Shaping a nanobody for a bacterial protein's strand-and-loop surface

This site on a bacterial gamma-butyrobetaine hydroxylase-like N-terminal domain-containing protein poses a mixed chemical problem: backbone groups that can hydrogen-bond lie among both greasy and charged side chains. Every verdict here rests on computed structures and predicted binding, with nothing measured.

The target sequence is: MQQVYWPTELRLSADKRTLAVAFDDGARYSLDAEYLRVMSPSAEVKGHAPDQKKTVAGKKSVMILAVDPVGNYAVRLQFDDMHDTGLYTWDLLRDLGARRDRHWGEYLEELAAKGLSR

The starting nanobody is: QVQLVESGGGPVEAGGSLRLSCAASGRTSSNYVYAWFRQAPGKEREFLSVLNPSRDRTSIADSVKGRFTMSRDPAKITVYLQMNGLKPEDTAVYYCAARDNERRFVLILESEFDDWGQGTQVTVSS

Modelled complex:
């Protein structure tokens, strides 16, 4: 299967709290570290079955310490809370960018339903 | 492997313009990307602009968009930063950086650039 959208630029902000991603169709997204952290695709967050998924809270101040390319298909992000197991594919970064309001709104509803806070 | 020498800095009055040059020498390739950063006293180094000649792409930080433009001389390995409408907050040491970039994207992290110039001081008086 061919990759539909390819990144042209990834940039970590000086304060390490924002990852900017640009794609070859001209789309650009600014993804904050909290959002990337709580949406991490790692097994620690998503689990092996739907009932194992964890709602990650309390990551308002998290920073991205490293951005490590993995092959030609993804980056691994290392966060200052020691979470480094999330592999963010280009498709995932695109989805997180393009559908940010939806994903973020669903996350906030999940927090409220569980009595958790940011 | 690439040596970078910045020039064109100096004092300038607010509202003025400067053109910085970065001459590259040594072993280069068509995959090299070039960037401008700056560092004001007491602040972290700030990304300004990147140029990827092999893909004919340039991007510029929002903080200077509309005032700063990055370009290159196609006959030489020289990149430029044209700075217009200068403000006192633009006072900084300006650095040219380069990386042999084999990927389809440029990863813009200070640590991802292998080659750096010595810097050129820009001082904007009010």
């Amino acid at each position: 299967m061919q990759q539909v959208y390819w990144p042209t630029e990834l940039r970590l902000s000086a304060d390490k709290r924002t990852l900017a991603v640009a794609f070859d169709d001209g789309a650009r997204y600014s993804l904050d570290a909290e959002y990337l952290r709580v949406m991490s695709p790692s097994a620690e967050v998503k689990g092996h079955a739907p009932d194992q998924k964890k709602t990650v809270a309390g990551k308002k101040s998290v920073m991205i310490l490293a951005v490590d390319p993995v092959g030609n298909y993804a980056v691994r992000l290392q966060f200052d809370d020691m979470h480094d197991t999330g592999l963010y594919t280009w498709d995932l970064l695109r989805d997180l960018g393009a559908r940010r309001d939806r994903h973020w709104g669903e996350y906030l509803e999940e927090l409220a339903a569980k009595g958790l806070s940011r | 492997q690439v040596q970078l020498v910045e020039s064109g800095g100096g004092p300038v009055e607010a509202g003025g313009s400067l053109r910085l040059s970065c001459a590259a020498s040594g072993r280069t390739s068509s995959n090299y990307v070039y960037a401008w950063f700056r560092q004001a006293p007491g602040k972290e180094r700030e990304f300004l602009s990147v140029l990827n000649p092999s893909r004919d792409r340039t991007s510029i930080a929002d903080s200077v968009k509309g005032r700063f433009t990055m370009s290159r001389d196609p006959a030489k390995i020289t990149v430029y930063l044209q700075m217009n409408g200068l403000k006192p907050e633009d006072t900084a040491v300006y650095y040219c950086a380069a990386r042999d970039n084999e990927r389809r994207f440029v990863l813009i992290l200070e640590s991802e650039f292998d080659d750096w110039g010595q810097g050129t001081q820009v001082t904007v008086s009010s």

Residues are numbered sequentially along each chain, without an antibody numbering scheme. The binder's CDR3 loop pairs with the target's strand through backbone hydrogen bonds from Val106 and Ile108. Each variant is made from, and compared with, the incumbent, the best design so far. All mutations are in the binder.

Problem: What happens on mutating phenylalanine 105 to tyrosine and glutamate 112 to lysine?

Solution: Computed binding falls sharply, and no reliable pose emerges. Phe105 originally packs against the target's Pro7, Thr8, Leu10, Pro69 and Trp90, while Glu112 has no steady contact. Neither mutation can be singled out.

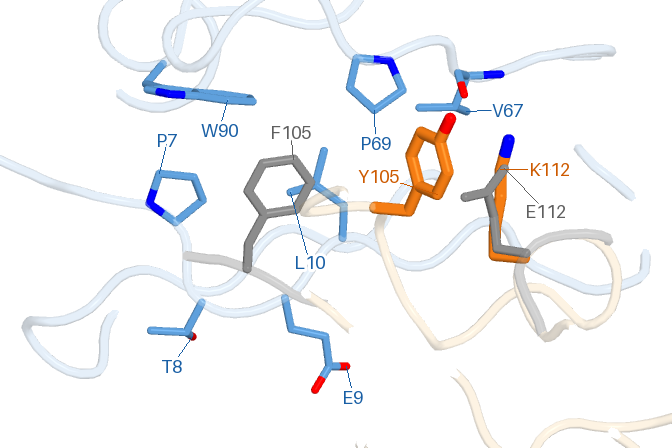
Tyr105 and Lys112 overlaid on the incumbent's pose near target Leu10, Val67 and Trp90, with old side chains gray, new ones orange and target residues blue. Dashes in these pictures mark polar contacts in a single prediction; the description keeps to bonds found in a majority of the models.

Problem: What about isoleucine 108 to phenylalanine with leucine 109 to valine?

Solution: The variant is predicted to bind far worse and cannot be placed reliably. Ile108 lies against the target's Glu9 and Arg11, and Leu109 against its Leu12. A bulky ring might disturb strand pairing, or valine might fall short.

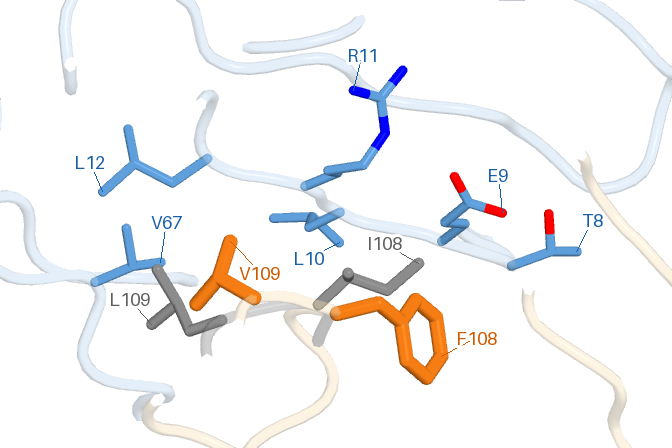
Phe108 and Val109 overlaid on the incumbent's pose near target Glu9, Arg11 and Leu12.

Problem: How do serine 30 to aspartate, aspartate 100 to tyrosine and phenylalanine 105 to tyrosine fare together?

Solution: They are predicted to improve binding, giving a new incumbent. Tyr105 keeps phenylalanine's contacts except for the target's Pro69. Positions 30 (in CDR1) and 100 make no steady contact before or after, so the interface leaves the gain unexplained.

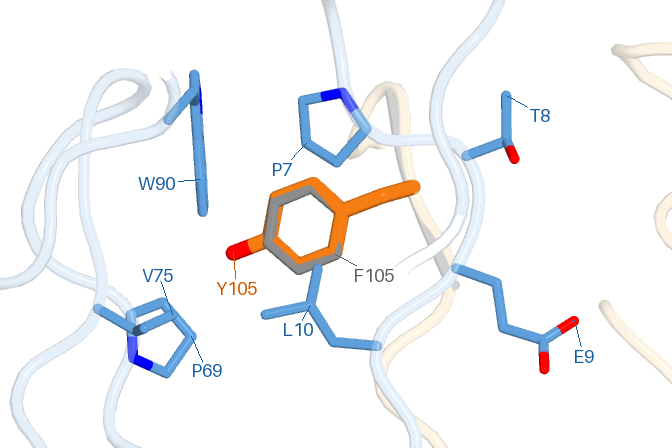
Phenylalanine 105 to tyrosine beside target Pro7, Leu10 and Trp90.

Problem: What does leucine 109 to isoleucine do?

Solution: Computed binding goes up, and this variant takes over. Ile109 keeps the target's Leu12 and adds Val67, suggesting that its branching better fits this greasy patch. Elsewhere, binder Glu44 meets target Ala14, and binder Arg103 regains a hydrogen bond to the target's Gly71 backbone.

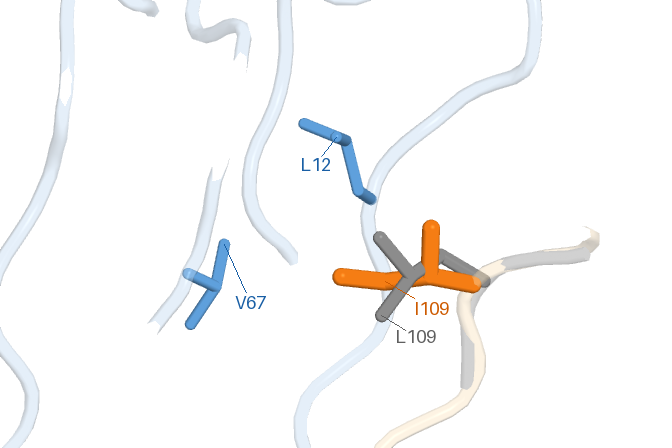
Leucine 109 to isoleucine beside target Leu12 and Val67.

Problem: How does isoleucine 108 to histidine compare?

Solution: It is predicted to be strongly deleterious, leaving the pose uncertain. Isoleucine favors strands and can pack along the carbon stems of the target's Glu9 and Arg11. A polar ring probably does both less well.

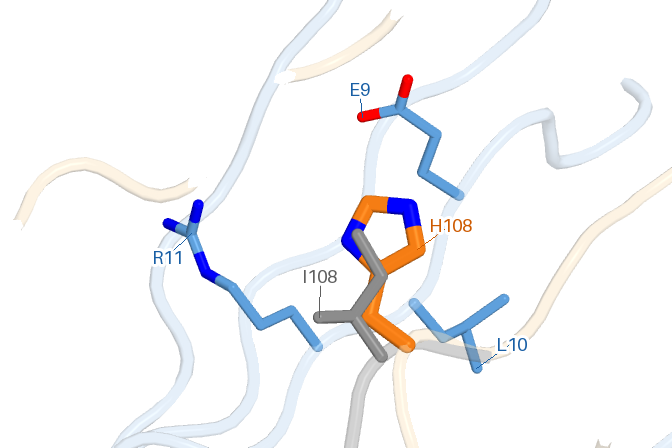
Isoleucine 108 to histidine beside target Glu9, Leu10 and Arg11.

Problem: What follows from tyrosine 105 to proline with valine 106 to isoleucine?

Solution: Predicted binding drops steeply, with no dependable pose. Proline removes the aromatic ring and may distort the backbone just where Val106 pairs with the target's Thr8 and Leu10. Isoleucine's own effect is unknown.

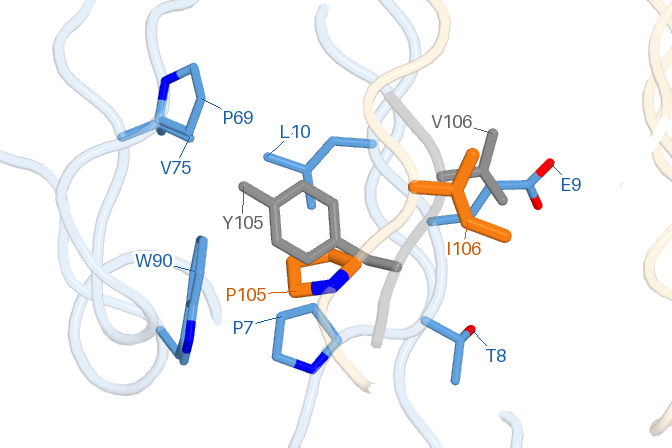
Pro105 and Ile106 beside target Thr8, Leu10 and Trp90.

Problem: What does glutamate 112 to lysine do alone?

Solution: It is predicted to be neutral, so the incumbent stays. Lys112 gains a salt bridge to the target's Asp68, while binder Glu44 loses target Ala14. Tyr105 and Lys112 coexist here, so their earlier result seems to depend on context.

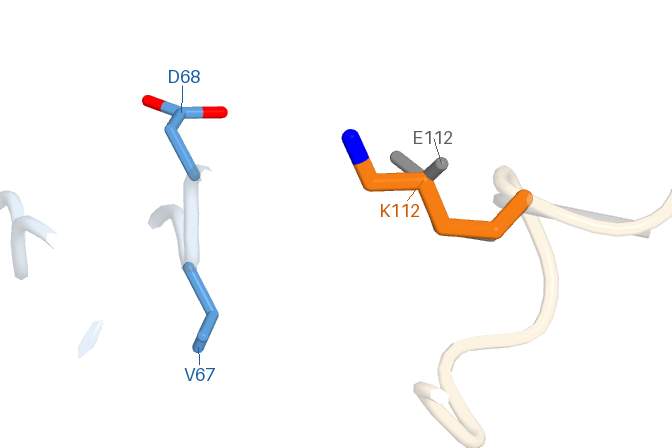
Glutamate 112 to lysine beside target Val67 and Asp68.

Problem: How about arginine 104 to lysine with isoleucine 108 to aspartate?

Solution: The pair is predicted to impair binding severely, and docking becomes uncertain. Arg104 normally rests on the target's Trp6. Asp108 would replace greasy packing with a negative charge near the target's Glu9, a plausible but unisolated cause.

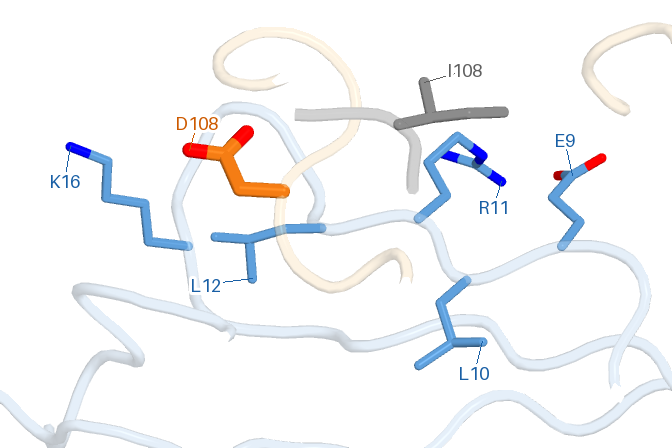
Isoleucine 108 to aspartate overlaid on the incumbent's pose near target Glu9 and Arg11.

Problem: What comes of arginine 103 to proline, tyrosine 105 to phenylalanine and leucine 107 to arginine?

Solution: Computed binding plunges, without a trustworthy pose. Arg103 normally engages the target's Pro69 and Gly71, and Leu107 its Leu10, Val67 and Pro69. Since the starting design accommodates Phe105, suspicion falls on the proline and on a charge entering nonpolar surroundings.

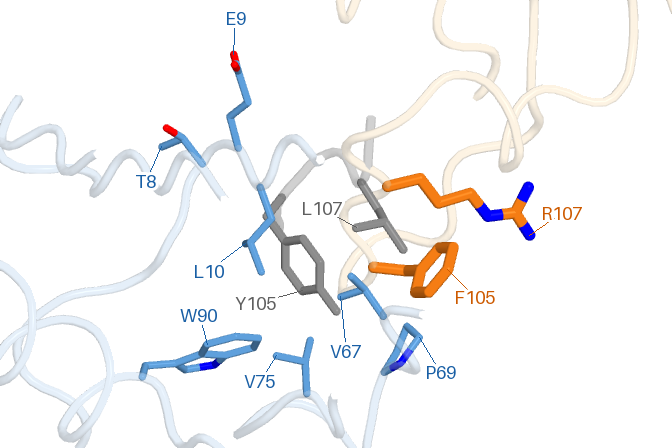
Phe105 and Arg107 overlaid on the incumbent's pose near target Leu10, Val67 and Pro69.

Problem: What is the effect of leucine 107 to phenylalanine?

Solution: This variant is predicted to bind much worse, with its position unresolved. Both side chains are hydrophobic, so the ring is probably too large or rigid for the space among the target's Leu10, Val67 and Pro69.

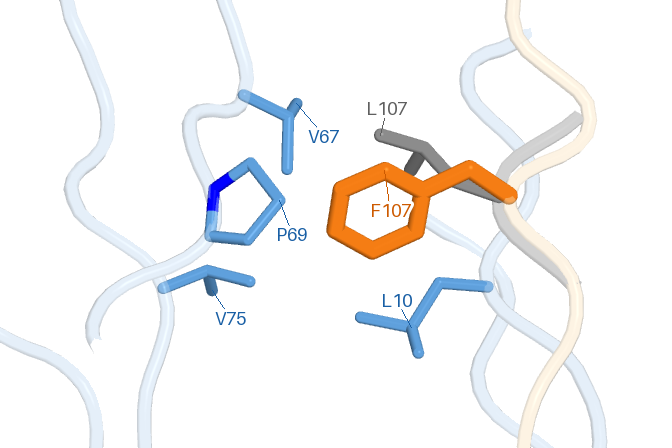
Leucine 107 to phenylalanine beside target Leu10, Val67 and Pro69.

Problem: And valine 50 to arginine with leucine 107 to tyrosine?

Solution: The combination is predicted to be highly deleterious and yields no credible pose. Val50, in CDR2, only grazes the target's Glu9. Tyr107 may crowd its site as phenylalanine seems to, though Arg50 could contribute.

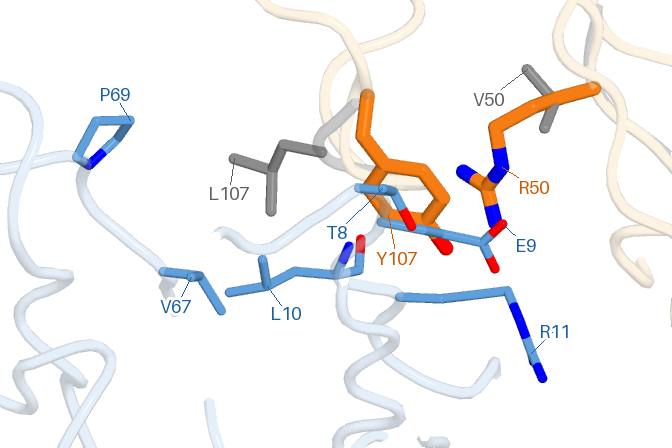
Arg50 and Tyr107 overlaid on the incumbent's pose near target Glu9, Leu10 and Val67.

Problem: Where does leucine 107 to valine lead?

Solution: Computed binding is about unchanged, and the incumbent remains. Val107 holds the target's Val67 but gives up Leu10 and Pro69. Binder Val106 picks up target Glu9, while binder Glu44 loses target Ala14. Underfilling this space seems easier to tolerate than overfilling it.

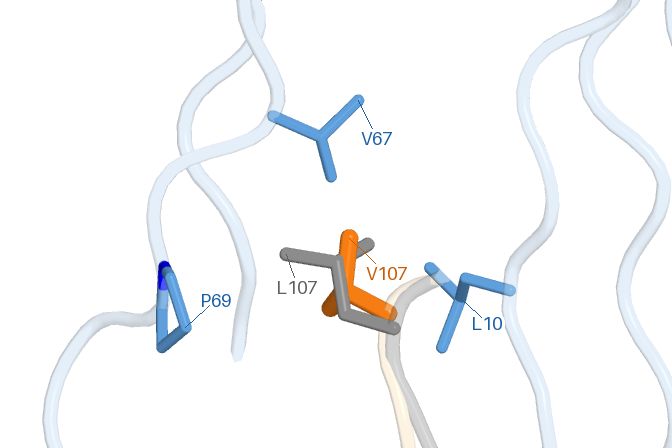
Leucine 107 to valine beside target Leu10, Val67 and Pro69.

Problem: What results from arginine 57 to histidine, tyrosine 105 to arginine and isoleucine 109 to tyrosine?

Solution: Predicted binding goes far down, and no pose is convincing. The changes put at risk Arg57's packing on the target's Thr8, Tyr105's on Trp90 and its neighbors, and Ile109's on Leu12 and Val67. Their effects cannot be separated.

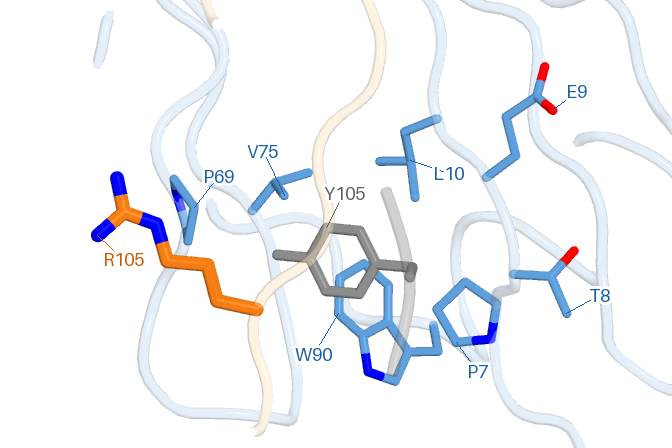
Tyrosine 105 to arginine overlaid on the incumbent's pose near target Pro7, Leu10 and Trp90.

Problem: How do arginine 104 to serine and tyrosine 105 to glycine perform?

Solution: They are predicted to impair binding greatly, leaving the complex ill defined. Shrinking both side chains probably uncovers the target's Trp6 and Trp90, and glycine may loosen the loop.

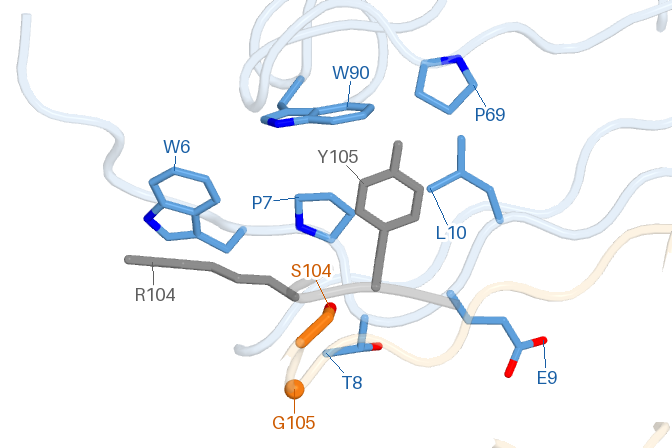
Ser104 and Gly105 overlaid on the incumbent's pose near target Trp6, Pro7 and Trp90.

Problem: What about arginine 103 to glutamate with tyrosine 105 to leucine?

Solution: The variant is predicted to bind far worse. Glu103 loses the target's Pro69 and Gly71, and cannot donate arginine's side-chain hydrogen bonds. Leu105 keeps tyrosine's contacts and adds target Glu9, but binder Leu107 loses target Val67, and binder Glu44 loses target Ala14. Losing arginine may matter most, though that is untested alone.

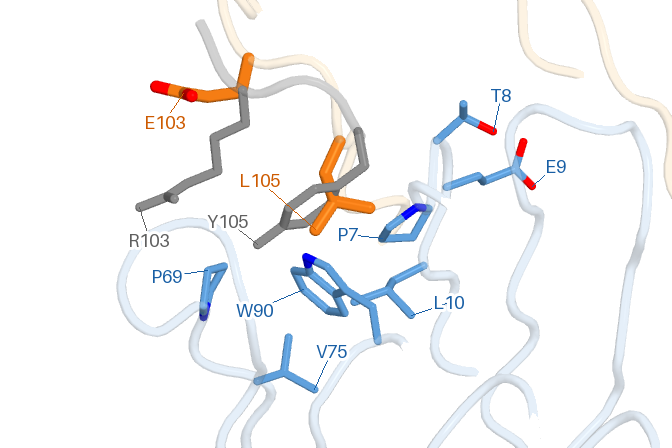
Glu103 and Leu105 beside target Leu10, Pro69 and Trp90.

Problem: What happens with glutamate 112 to lysine and aspartate 114 to serine?

Solution: The pair is predicted to be beneficial and becomes the incumbent. Lys112 now just brushes the target's Val67 and Asp68, and position 114 has no steady contact either way. Since lysine alone is neutral, serine appears to help, perhaps through loop shape or reduced negative charge.

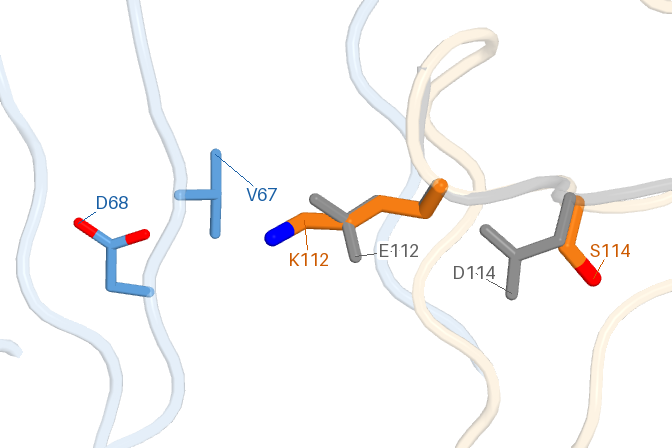
Lys112 and Ser114 with target Val67 and Asp68.

This last variant is the overall best, predicted to bind far better than the start, with a confidently modelled interface. It carries Asp30, Tyr100, Tyr105, Ile109, Lys112 and Ser114.

Its sequence is: QVQLVESGGGPVEAGGSLRLSCAASGRTSDNYVYAWFRQAPGKEREFLSVLNPSRDRTSIADSVKGRFTMSRDPAKITVYLQMNGLKPEDTAVYYCAARYNERRYVLIIESKFSDWGQGTQVTVSS

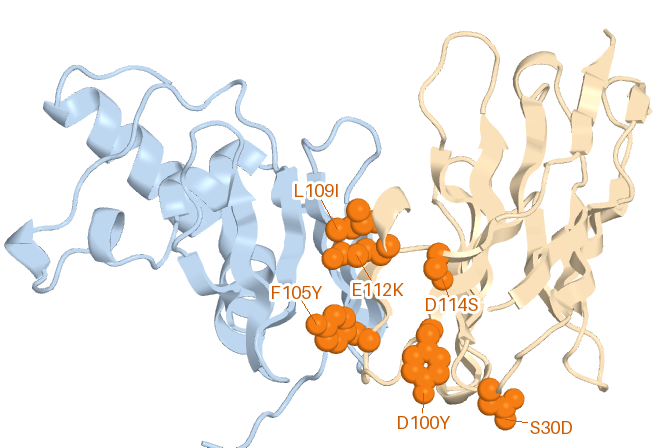
The final complex, with the target pale blue, the binder pale orange and mutated side chains as orange spheres.

The predictions favor a CDR3 whose Val106 and Ile108 pair with the target's backbone at Thr8, Leu10 and Leu12. Around that pairing, they favor an aromatic ring at binder position 105, leucine or valine at 107, and isoleucine at 108 and 109. The best design also retains Arg103 and Arg104, supported by framework Phe47 on target Arg11 and CDR2 Arg57 and Ser59 on target Thr8 and Glu9. Lys112 is favored together with Ser114.

The predictions argue most directly against a ring at 107 or histidine at 108. On evidence from combined mutations, they also disfavor proline or glycine in this contact stretch, charges at 105, 107 or 108, and giving up Arg103.